The starting design was a 125-residue nanobody that sat against the helices and a loop of its target, a PilZ domain-containing protein from Bacillaceae. All structures and binding effects described here were predicted by computation, and none was measured. Residues are numbered sequentially along each chain, not by an antibody scheme.

Target sequence: MGDRRYKRNEAFRYDFGKPLNCEYRQIKVVHDNIEIKSAPNAGEILNISPNGLQLSSEKGNRNLKNGEKVEFTFTLATEPFVMIGEVVWEKNEFHSTLYGVKFLTLGMEKAIVDDLKKFAKNQLKK

Starting nanobody: EVQLLESGGGLVQPGGSLRLSCAASGRTSSIQAMGWFRQAPGKGREFVATIMIILELTYYGDSVKGRFTISRDNSKNTAYLQMNSLRAEDTAVYYCAAAKSAGSGGDRASFYEYWGQGTQVTVSS

The predicted pose of the binder on its target:
């Protein structure tokens, strides 16, 4: 019996009308497999699914590269999510760069859907 | 792609009730939201109701809140609009719409990619 709110093979995506603010940090492997995080960068999430997100970052921020690991911190309705993702594509635009990100952090799919429901309910106001 | 077919429109007296149906066919697994809009002669399209399928949330326009109910039958890929306490001002062509995403903009026509042909609802004495 499949999960009624999330089907493994369906493309579920939530579009934010006003993009969701986030922070992101590049993760680099340095000496002896130690990971170092960059300073936080401000970004905007245009849409999210249980498996990834689309990030918009202003020109002037450091460009992310395809394959790069990035830590994202964002709040939907309640507590902050901290998700590790991998950049899978980029698209340059006039004032920003768009990035497709797949999540590497596992097991958060239900938590994302549940908090999206709370977020969406708050947006409806009525 | 996705095709939407409305049914259930007609002539009804003020205070009466009517139930509209919107059957979806084609690549229906891509549909994440279904909604209803209406357009009276000489006016722009007005948002009526939307349902976000996976999140199981509904949202209504101010003019119909409390009188109309949107629902959906997963097994039939069909959305319904139950319209109660109908008024002359509800006279319009009612359009079913569907979107590939859930989202905060579900009360706007630009959110929806697929549209039905519309069904006429006339509320008259």
């Amino acid at each position: 019996m499949g999960d009624r709110r999330y089907k493994r093979n369906e493309a579920f995506r939530y579009d934010f009308g006003k993009p969701l603010n986030c922070e992101y940090r590049q993760i680099k492997v340095v000496h002896d497999n130690i990971e170092i995080k960059s300073a936080p960068n401000a970004g905007e999430i245009l849409n999210i699914s249980p498996n990834g997100l689309q990030l918009s970052s202003e020109k002037g921020n450091r460009n992310l590269k395809n394959g790069e690991k990035v830590e994202f911190t964002f709040t939907l309705a309640t507590e902050p999510f901290v998700m590790i993702g991998e950049v899978v594509w980029e698209k340059n635009e006039f004032h920003s760069t768009l990035y497709g990100v797949k999540f590497l952090t596992l097991g958060m799919e239900k938590a994302i859907v549940d908090d999206l429901k709370k977020f969406a309910k708050n947006q409806l106001k009525k | 792609e996705v095709q939407l077919l409305e049914s259930g429109g007609g002539l009804v007296q003020p205070g009466g009730s009517l139930r509209l149906s919107c059957a979806a066919s084609g690549r229906t697994s891509s549909i994440q939201a279904m909604g209803w809009f209406r357009q009276a002669p000489g006016k722009g399209r007005e948002f009526v109701a939307t349902i976000m399928i996976i999140l199981e949330l509904t949202y209504y326009g101010d003019s119909v809140k409390g009188r109309f109910t949107i629902s959906r039958d997963n097994s039939k890929n069909t959305a319904y609009l139950q319209m109660n306490s109908l008024r002359a001002e509800d006279t319009a062509v009612y359009y079913c719409a569907a979107a590939k995403s859930a989202g905060s903009g579900g009360d706007r026509a630009s959110f929806y990619e697929y549209w039905g042909q519309g069904t006429q609802v006339t509320v008259s004495s």

The nanobody's CDR3 ran alongside the target loop, with backbone hydrogen bonds from Ala102 and Ser104 to target Arg13 and Asp15. In CDR2, Ile54 and Leu55 met target Phe12, as did Gln32 of CDR1, while Met52, Leu55, Leu57 and Tyr59 lay along the target helix spanning Leu116 to Leu124. Each variant was made from the running best, initially this design, and compared with it. Mutations always refer to the nanobody.

The first variant combined Leu55 to Pro, Tyr59 to Gln and Ala102 to Pro. Leu55 had touched target Phe12, Tyr14 and Leu116, Tyr59 had touched target Leu124, and Ala102 had rested on the target loop's two aromatic rings. The calculation strongly disfavored the combination and could not place it reliably. Proline lacks a backbone NH and might have broken the pairing at 102, but any of the mutations could have contributed.

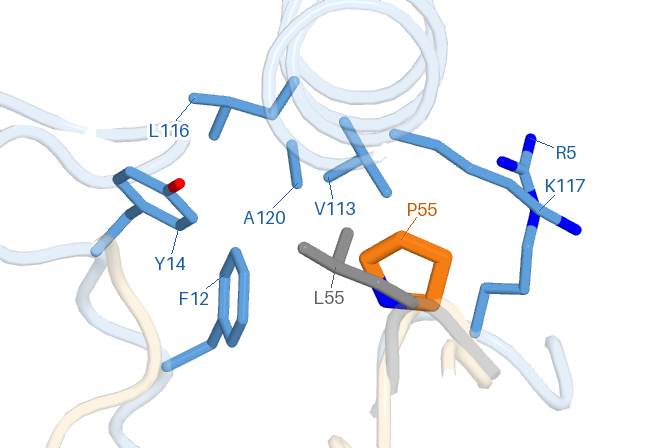
Leu55 to Pro, overlaid on the earlier pose near target Phe12, Tyr14 and Leu116, with the old side chain gray, the new one orange and target residues blue. These views use one predicted model apiece and draw its polar contacts as dashes; some don't hold up in repeat predictions, and the text doesn't count them.

Ala102 to Ser altered only the methyl group that lay against target Phe12 and Tyr14. This was disfavored. Serine kept the backbone bonds to target Arg13 and Asp15 but lost both ring contacts, suggesting that a hydroxyl suited this nonpolar spot poorly.

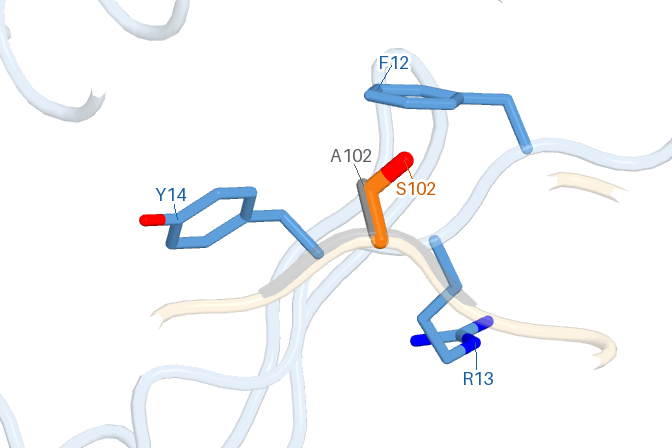
Ala102 to Ser beside target Phe12, Arg13 and Tyr14.

Ala102 to Gly removed the same methyl, and came with Leu57 to Ile, at a residue touching target Lys117, Ala120 and Lys121. The pair was disfavored, and no dependable pose emerged. Glycine would give up the ring contacts and loosen the backbone, though its effect was not separated from that of isoleucine.

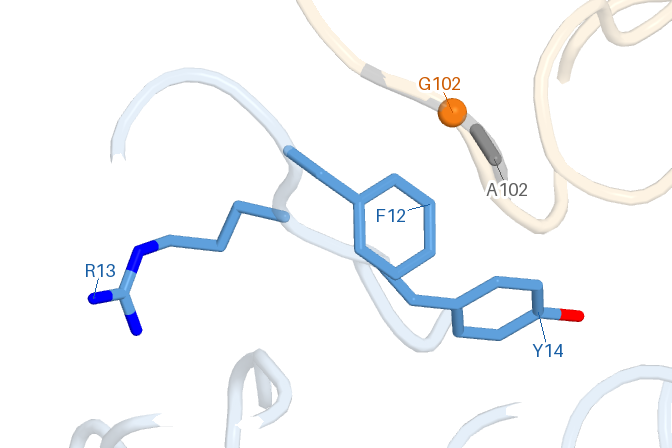
Ala102 to Gly with target Phe12, Arg13 and Tyr14.

Leu55 to Phe enlarged the side chain lying among target Phe12, Tyr14 and Leu116. The calculation was indifferent, and leucine stayed. The ring kept those partners and also reached target Lys117 and Ala120, so the patch apparently had room for it, without the extra contact improving predicted binding.

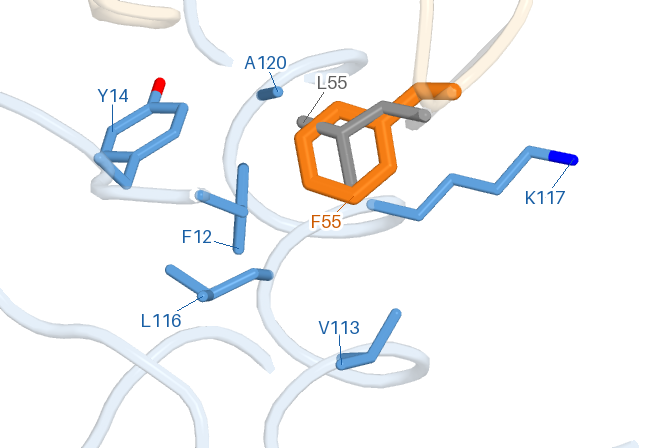
Leu55 to Phe among target Phe12, Tyr14, Leu116, Lys117 and Ala120.

Ser29 to Phe, Met52 to Leu and Ile54 to Val were made together. Ser29 had no stable partner, Met52 had touched target Leu124, and Ile54 had touched target Arg5 and Phe12. The variant was favored and became the running best.

The pose shifted. Phe29 lay against target Arg4 and Lys7, whose long aliphatic stems can support a ring, and Val54 met target Arg8 and Phe12, while Leu52 had no lasting contact. Nanobody Thr28, Ile31 and Gln32 all gained hydrogen bonds to target Arg8. This new CDR1 anchor plausibly explained the gain, which could not be assigned to one mutation.

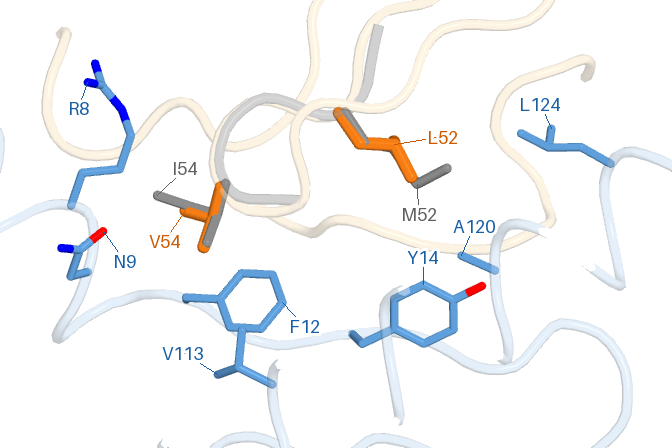
Ile54 to Val and Met52 to Leu, with target Arg8, Phe12, Tyr14 and Leu124.

Ser104 to Asn changed a residue that now touched target Gln123 while pairing with the backbone of target Asp15. It was neither favored nor disfavored, and serine was retained. Asparagine still touched Gln123 but bonded to the target backbone at Phe16 instead, and framework Asn77 gained a bond to target Arg8. The exchange of polar contacts seemed roughly even.

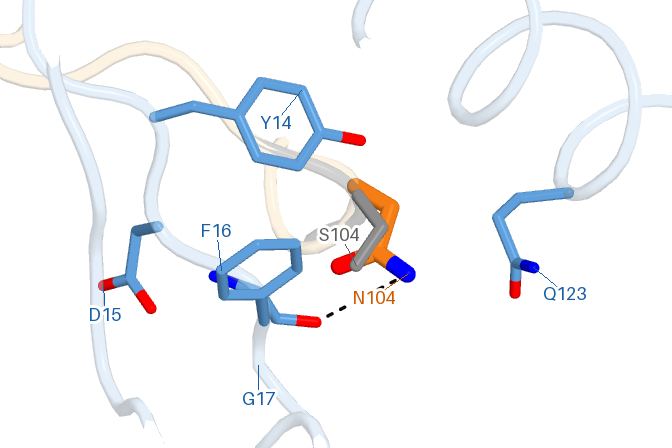
Ser104 to Asn near target Asp15, Phe16 and Gln123.

Gly106 to Ile and Asp107 to Arg replaced two CDR3 residues that had no consistent contact with the target. The calculation favored the pair, and both were carried forward. Ile106 settled against target Leu124, and Arg107 hydrogen-bonded to that residue's backbone. Covering a leucine with a hydrophobic side chain and offering a donor to a carbonyl at the helix end were both plausible benefits, but their shares were unknown.

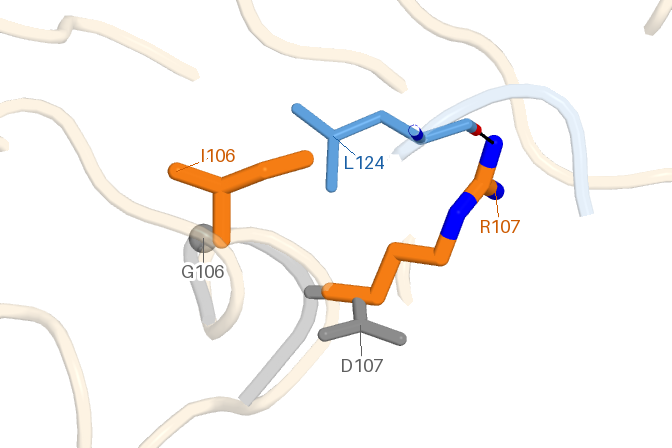
Gly106 to Ile and Asp107 to Arg around target Leu124.

Leu52 to Met restored the original residue where leucine had stayed clear of the target. This was favored, giving a new running best. Met52 only grazed target Tyr14, Ala120 and Leu124; elsewhere, nanobody Asn77 bonded to target Arg8 and Leu57 lost target Ala120. The flexible, unbranched chain may have fitted better between loop and helix, although such light contacts were a thin explanation.

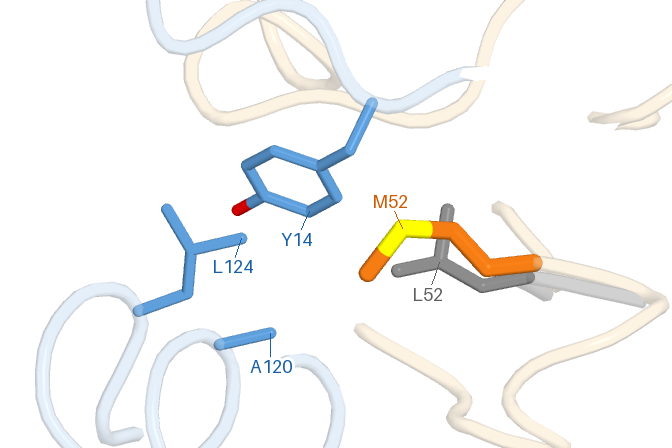
Leu52 to Met facing target Tyr14, Ala120 and Leu124.

Tyr59 to Phe, Ser104 to Lys and Arg107 to Gln changed three hydrogen-bonding residues. In the running best, Tyr59 and Arg107 bonded to the target backbone at Ala120 and Leu124, respectively, and Ser104 bonded to target Tyr14 and the backbone of Asp15 and Phe16. The variant was heavily disfavored. Of those bonds only the one to Asp15 survived, though Phe59 still touched target Leu124. The combined loss of polar links was a likely cause.

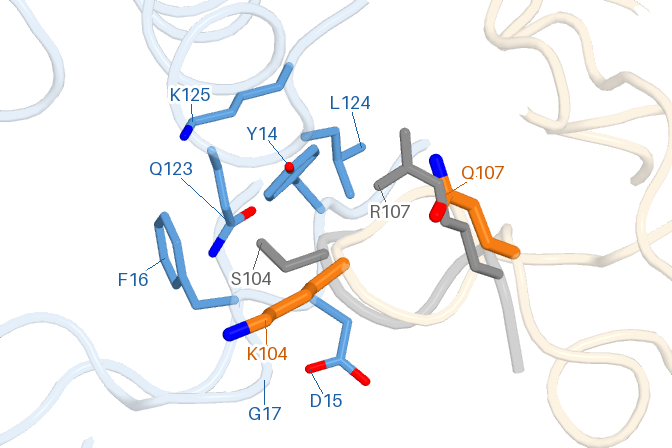
Ser104 to Lys and Arg107 to Gln, with target Tyr14, Asp15, Phe16, Gln123 and Leu124.

Phe29 to Met was paired with Gly103 to Ala. The ring had rested on target Lys7, and the glycine had brushed target Tyr14, Asp15 and Leu124. The calculation disfavored this by a wide margin. Met29 moved to target Arg8, which lost its bond with nanobody Asn77, and Ala103 pressed against target Asp15. Either a disturbed CDR1 anchor or crowding beside the loop could have been responsible.

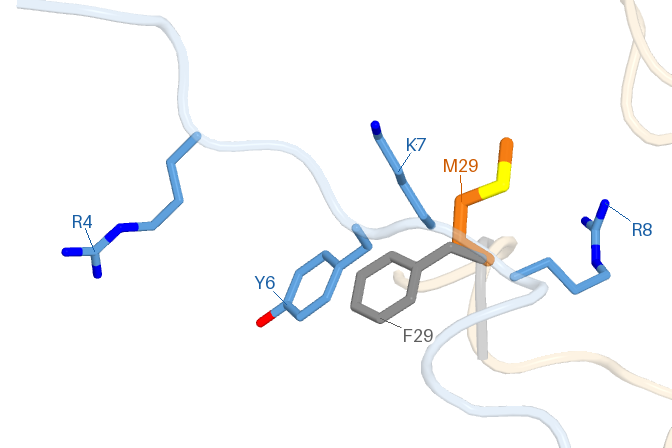
Phe29 to Met near target Arg4, Lys7 and Arg8.

Gly103 to Asn, on its own, added a side chain to that lightly touching glycine between nanobody Ala102 and Ser104. It was strongly disfavored. Asn103 contacted target Asp15, but Ala102 lost target Phe12, Ser104 lost its bond to target Tyr14, and Tyr59 lost its bond to target Ala120. A side chain here probably pushed CDR3 out of its close fit, or hindered a backbone shape that glycine adopts easily.

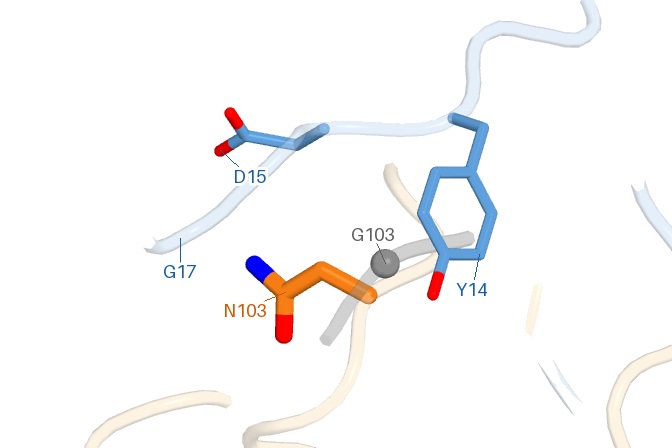
Gly103 to Asn beside target Tyr14, Asp15 and Gly17.

Ala102 to Asn put an amide in place of the methyl against target Phe12 and Tyr14. This was also strongly disfavored. Asparagine kept the backbone pairing and Tyr14 contact and added a bond to the backbone of target Arg13, but lost Phe12. Nanobody Thr28, Phe29 and Ile31 also lost their hold on target Lys7 and Arg8. As with serine, polarity seemed a poor substitute for a small nonpolar group, even with new hydrogen bonds nearby.

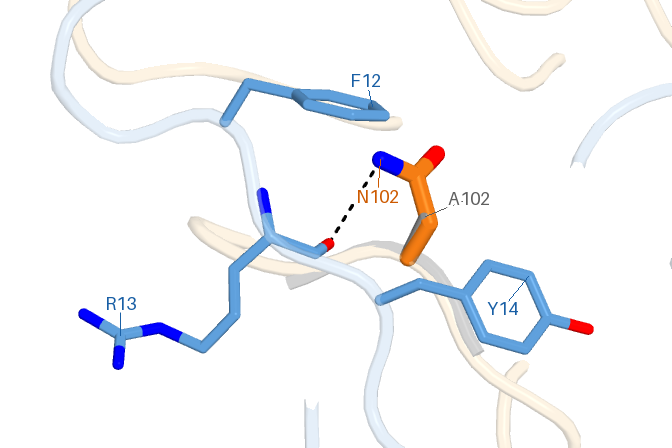
Ala102 to Asn with target Phe12, Arg13 and Tyr14.

Leu57 to Ile returned alongside Arg107 to Leu and Ala109 to Glu. Leu57 had touched target Lys117 and Lys121, Arg107 had bonded to target Leu124, and Ala109 had no regular partner. The calculation showed no clear preference, so none was kept. Ile57 added target Ala120, Leu107 and Glu109 made no stable contacts, and nanobody Tyr59 lost its hydrogen bond. Unless gains offset losses, the bonds from Arg107 and Tyr59 were dispensable here. The tolerance of Ile57 also hinted that Gly102 had been the trouble in their earlier pairing.

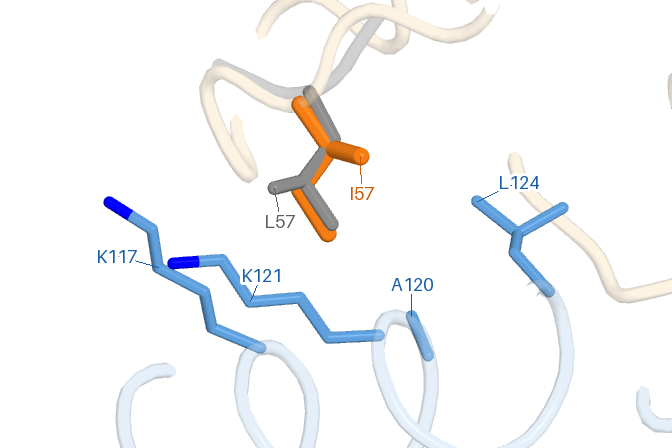
Leu57 to Ile along target Lys117, Ala120, Lys121 and Leu124.

Leu57 to Trp placed a much larger residue at the contact with target Lys117 and Lys121. It was sharply disfavored. Tryptophan still touched Lys121 and traded packing against Lys117 for a bond to its backbone. The indole may have been too bulky for a helix face that accepted leucine or isoleucine, but the contacts did not explain so large a drop.

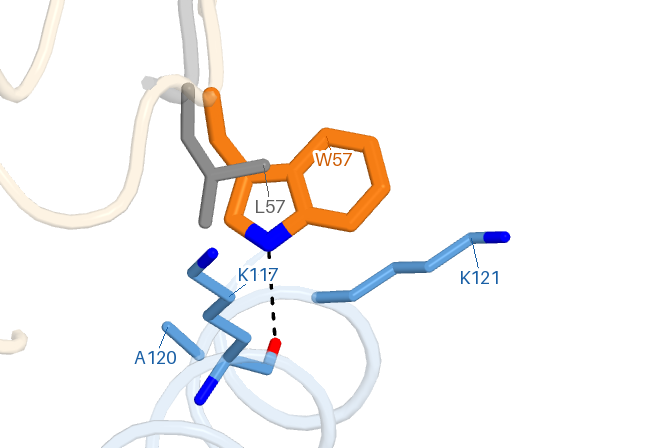
Leu57 to Trp against target Lys117, Ala120 and Lys121.

Another variant joined Ile31 to Thr, Leu55 to Phe and Ser104 to Tyr. Ile31 had bonded through its backbone to target Arg8, Leu55 had sat among target Phe12, Tyr14, Leu116 and Lys117, and Ser104 had bonded to the target loop. The calculation strongly disfavored the set. Phe55 broadened its contacts, but Tyr104 lost the bonds to target Tyr14 and Phe16, and nanobody residues 28, 29, 31 and 32 let go of target Lys7 and Arg8. Since Phe55 alone had been neutral in the starting design, the other two mutations were likelier causes.

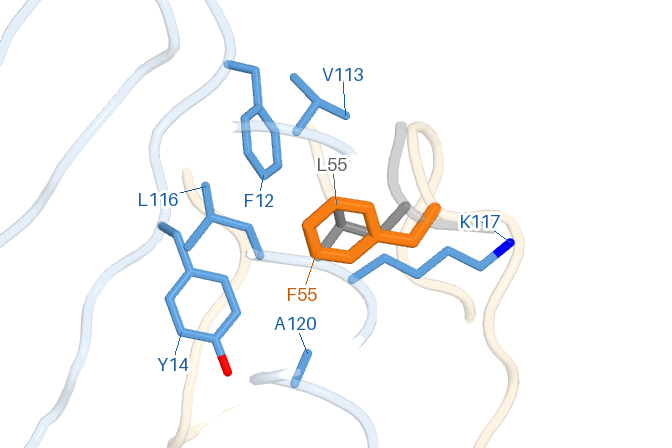
Leu55 to Phe with target Phe12, Tyr14, Val113, Leu116, Lys117 and Ala120.

Ile31 to Lys, Gly103 to His and Phe111 to Asn changed one partner of target Arg8 and two residues that skimmed target Asp15. The result was heavily disfavored. His103 lay against Asp15, Lys31 and Asn111 had no lasting contacts, and the CDR1 anchor again came loose. A positive charge near this basic target helix and bulk at 103 were both plausible liabilities.

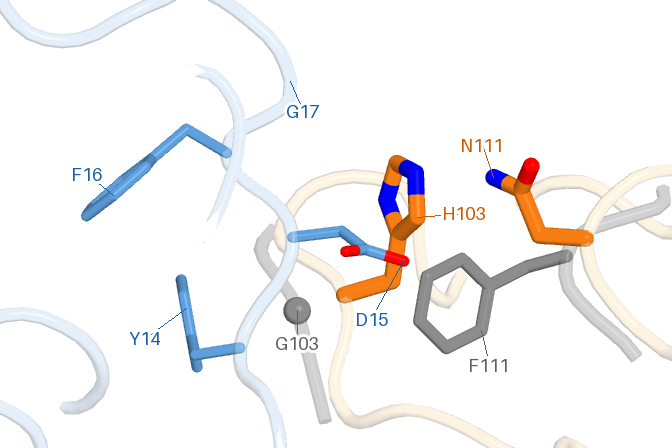
Gly103 to His and Phe111 to Asn near target Tyr14, Asp15 and Phe16.

Gly103 to Val and Phe111 to Tyr changed the same two light contacts with target Asp15, leaving CDR1 unmutated. The calculation disfavored them strongly. Val103 met Asp15 and Tyr111 did not, while nanobody Leu55 and Arg107 lost their hydrogen bonds to the target helix. Tyr111 was not tested separately, but the result fitted a lack of room at 103.

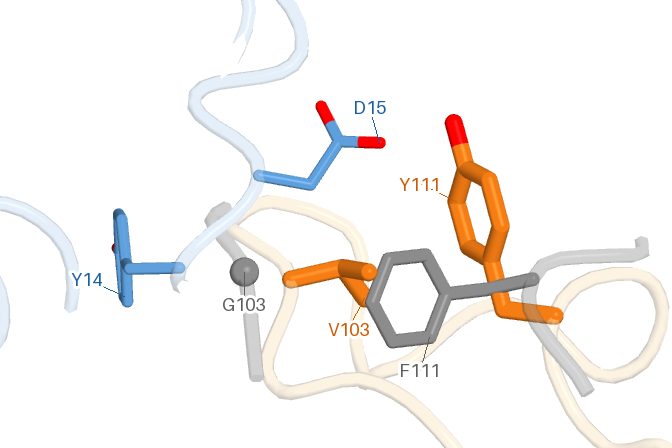
Gly103 to Val and Phe111 to Tyr beside target Tyr14 and Asp15.

Leu55 to Thr and Ser104 to Thr introduced branched, hydroxyl-bearing residues at the hydrophobic contact around target Tyr14 and Leu116 and at the bonds to target Tyr14, Asp15 and Phe16. The pair was strongly disfavored, with no trustworthy pose to inspect. Thr55 may have been too small and polar, or Thr104 may have crowded the loop.

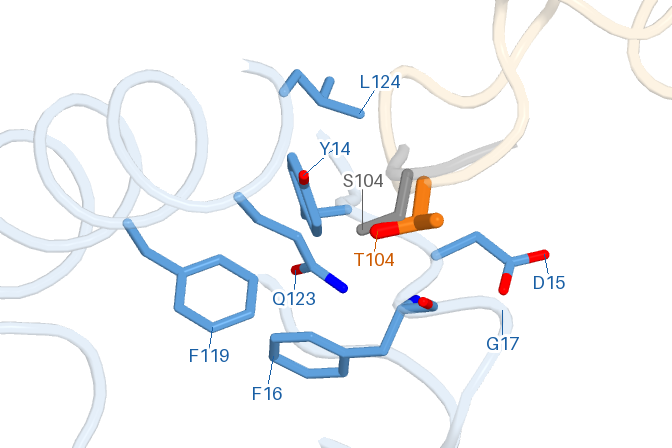
Ser104 to Thr, overlaid on the earlier pose near target Tyr14, Asp15, Phe16 and Gln123.

The best design overall was the one obtained by restoring Met52. It differed from the start by Ser29 to Phe, Ile54 to Val, Gly106 to Ile and Asp107 to Arg, was strongly favored over it, and had a confidently predicted interface.

Final nanobody: EVQLLESGGGLVQPGGSLRLSCAASGRTFSIQAMGWFRQAPGKGREFVATIMIVLELTYYGDSVKGRFTISRDNSKNTAYLQMNSLRAEDTAVYYCAAAKSAGSGIRRASFYEYWGQGTQVTVSS

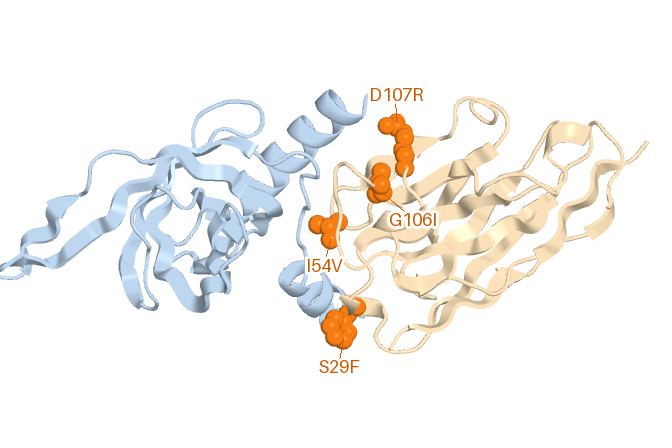
The whole final complex, with the target pale blue, the nanobody pale orange and side chains that differ from the start as orange spheres.

For this target, the predictions favored a binder that paired with the backbone of the Arg13 to Phe16 loop while covering its aromatic rings. That called for a small nonpolar Ala102, glycine at 103 and a compact polar residue at 104, serine or asparagine. Along the target's Leu116 to Leu124 helix, they favored leucine or phenylalanine at binder position 55, leucine or isoleucine at 57, and methionine over leucine at 52, with Tyr59 and Ile106 covering target Leu124 and Arg107 apparently replaceable. At target Lys7 and Arg8, they favored an intact CDR1 anchor, with Phe29, Ile31 and nearby Val54 from CDR2.

The mutations to avoid were polar residues at binder position 102, any side chain at 103 and tryptophan at 57. Proline or threonine at 55, long or bulky residues at 104, and polar replacements for Ile31 were also suspect, though seen only in combinations. Added contacts or hydrogen bonds did not by themselves improve predicted binding.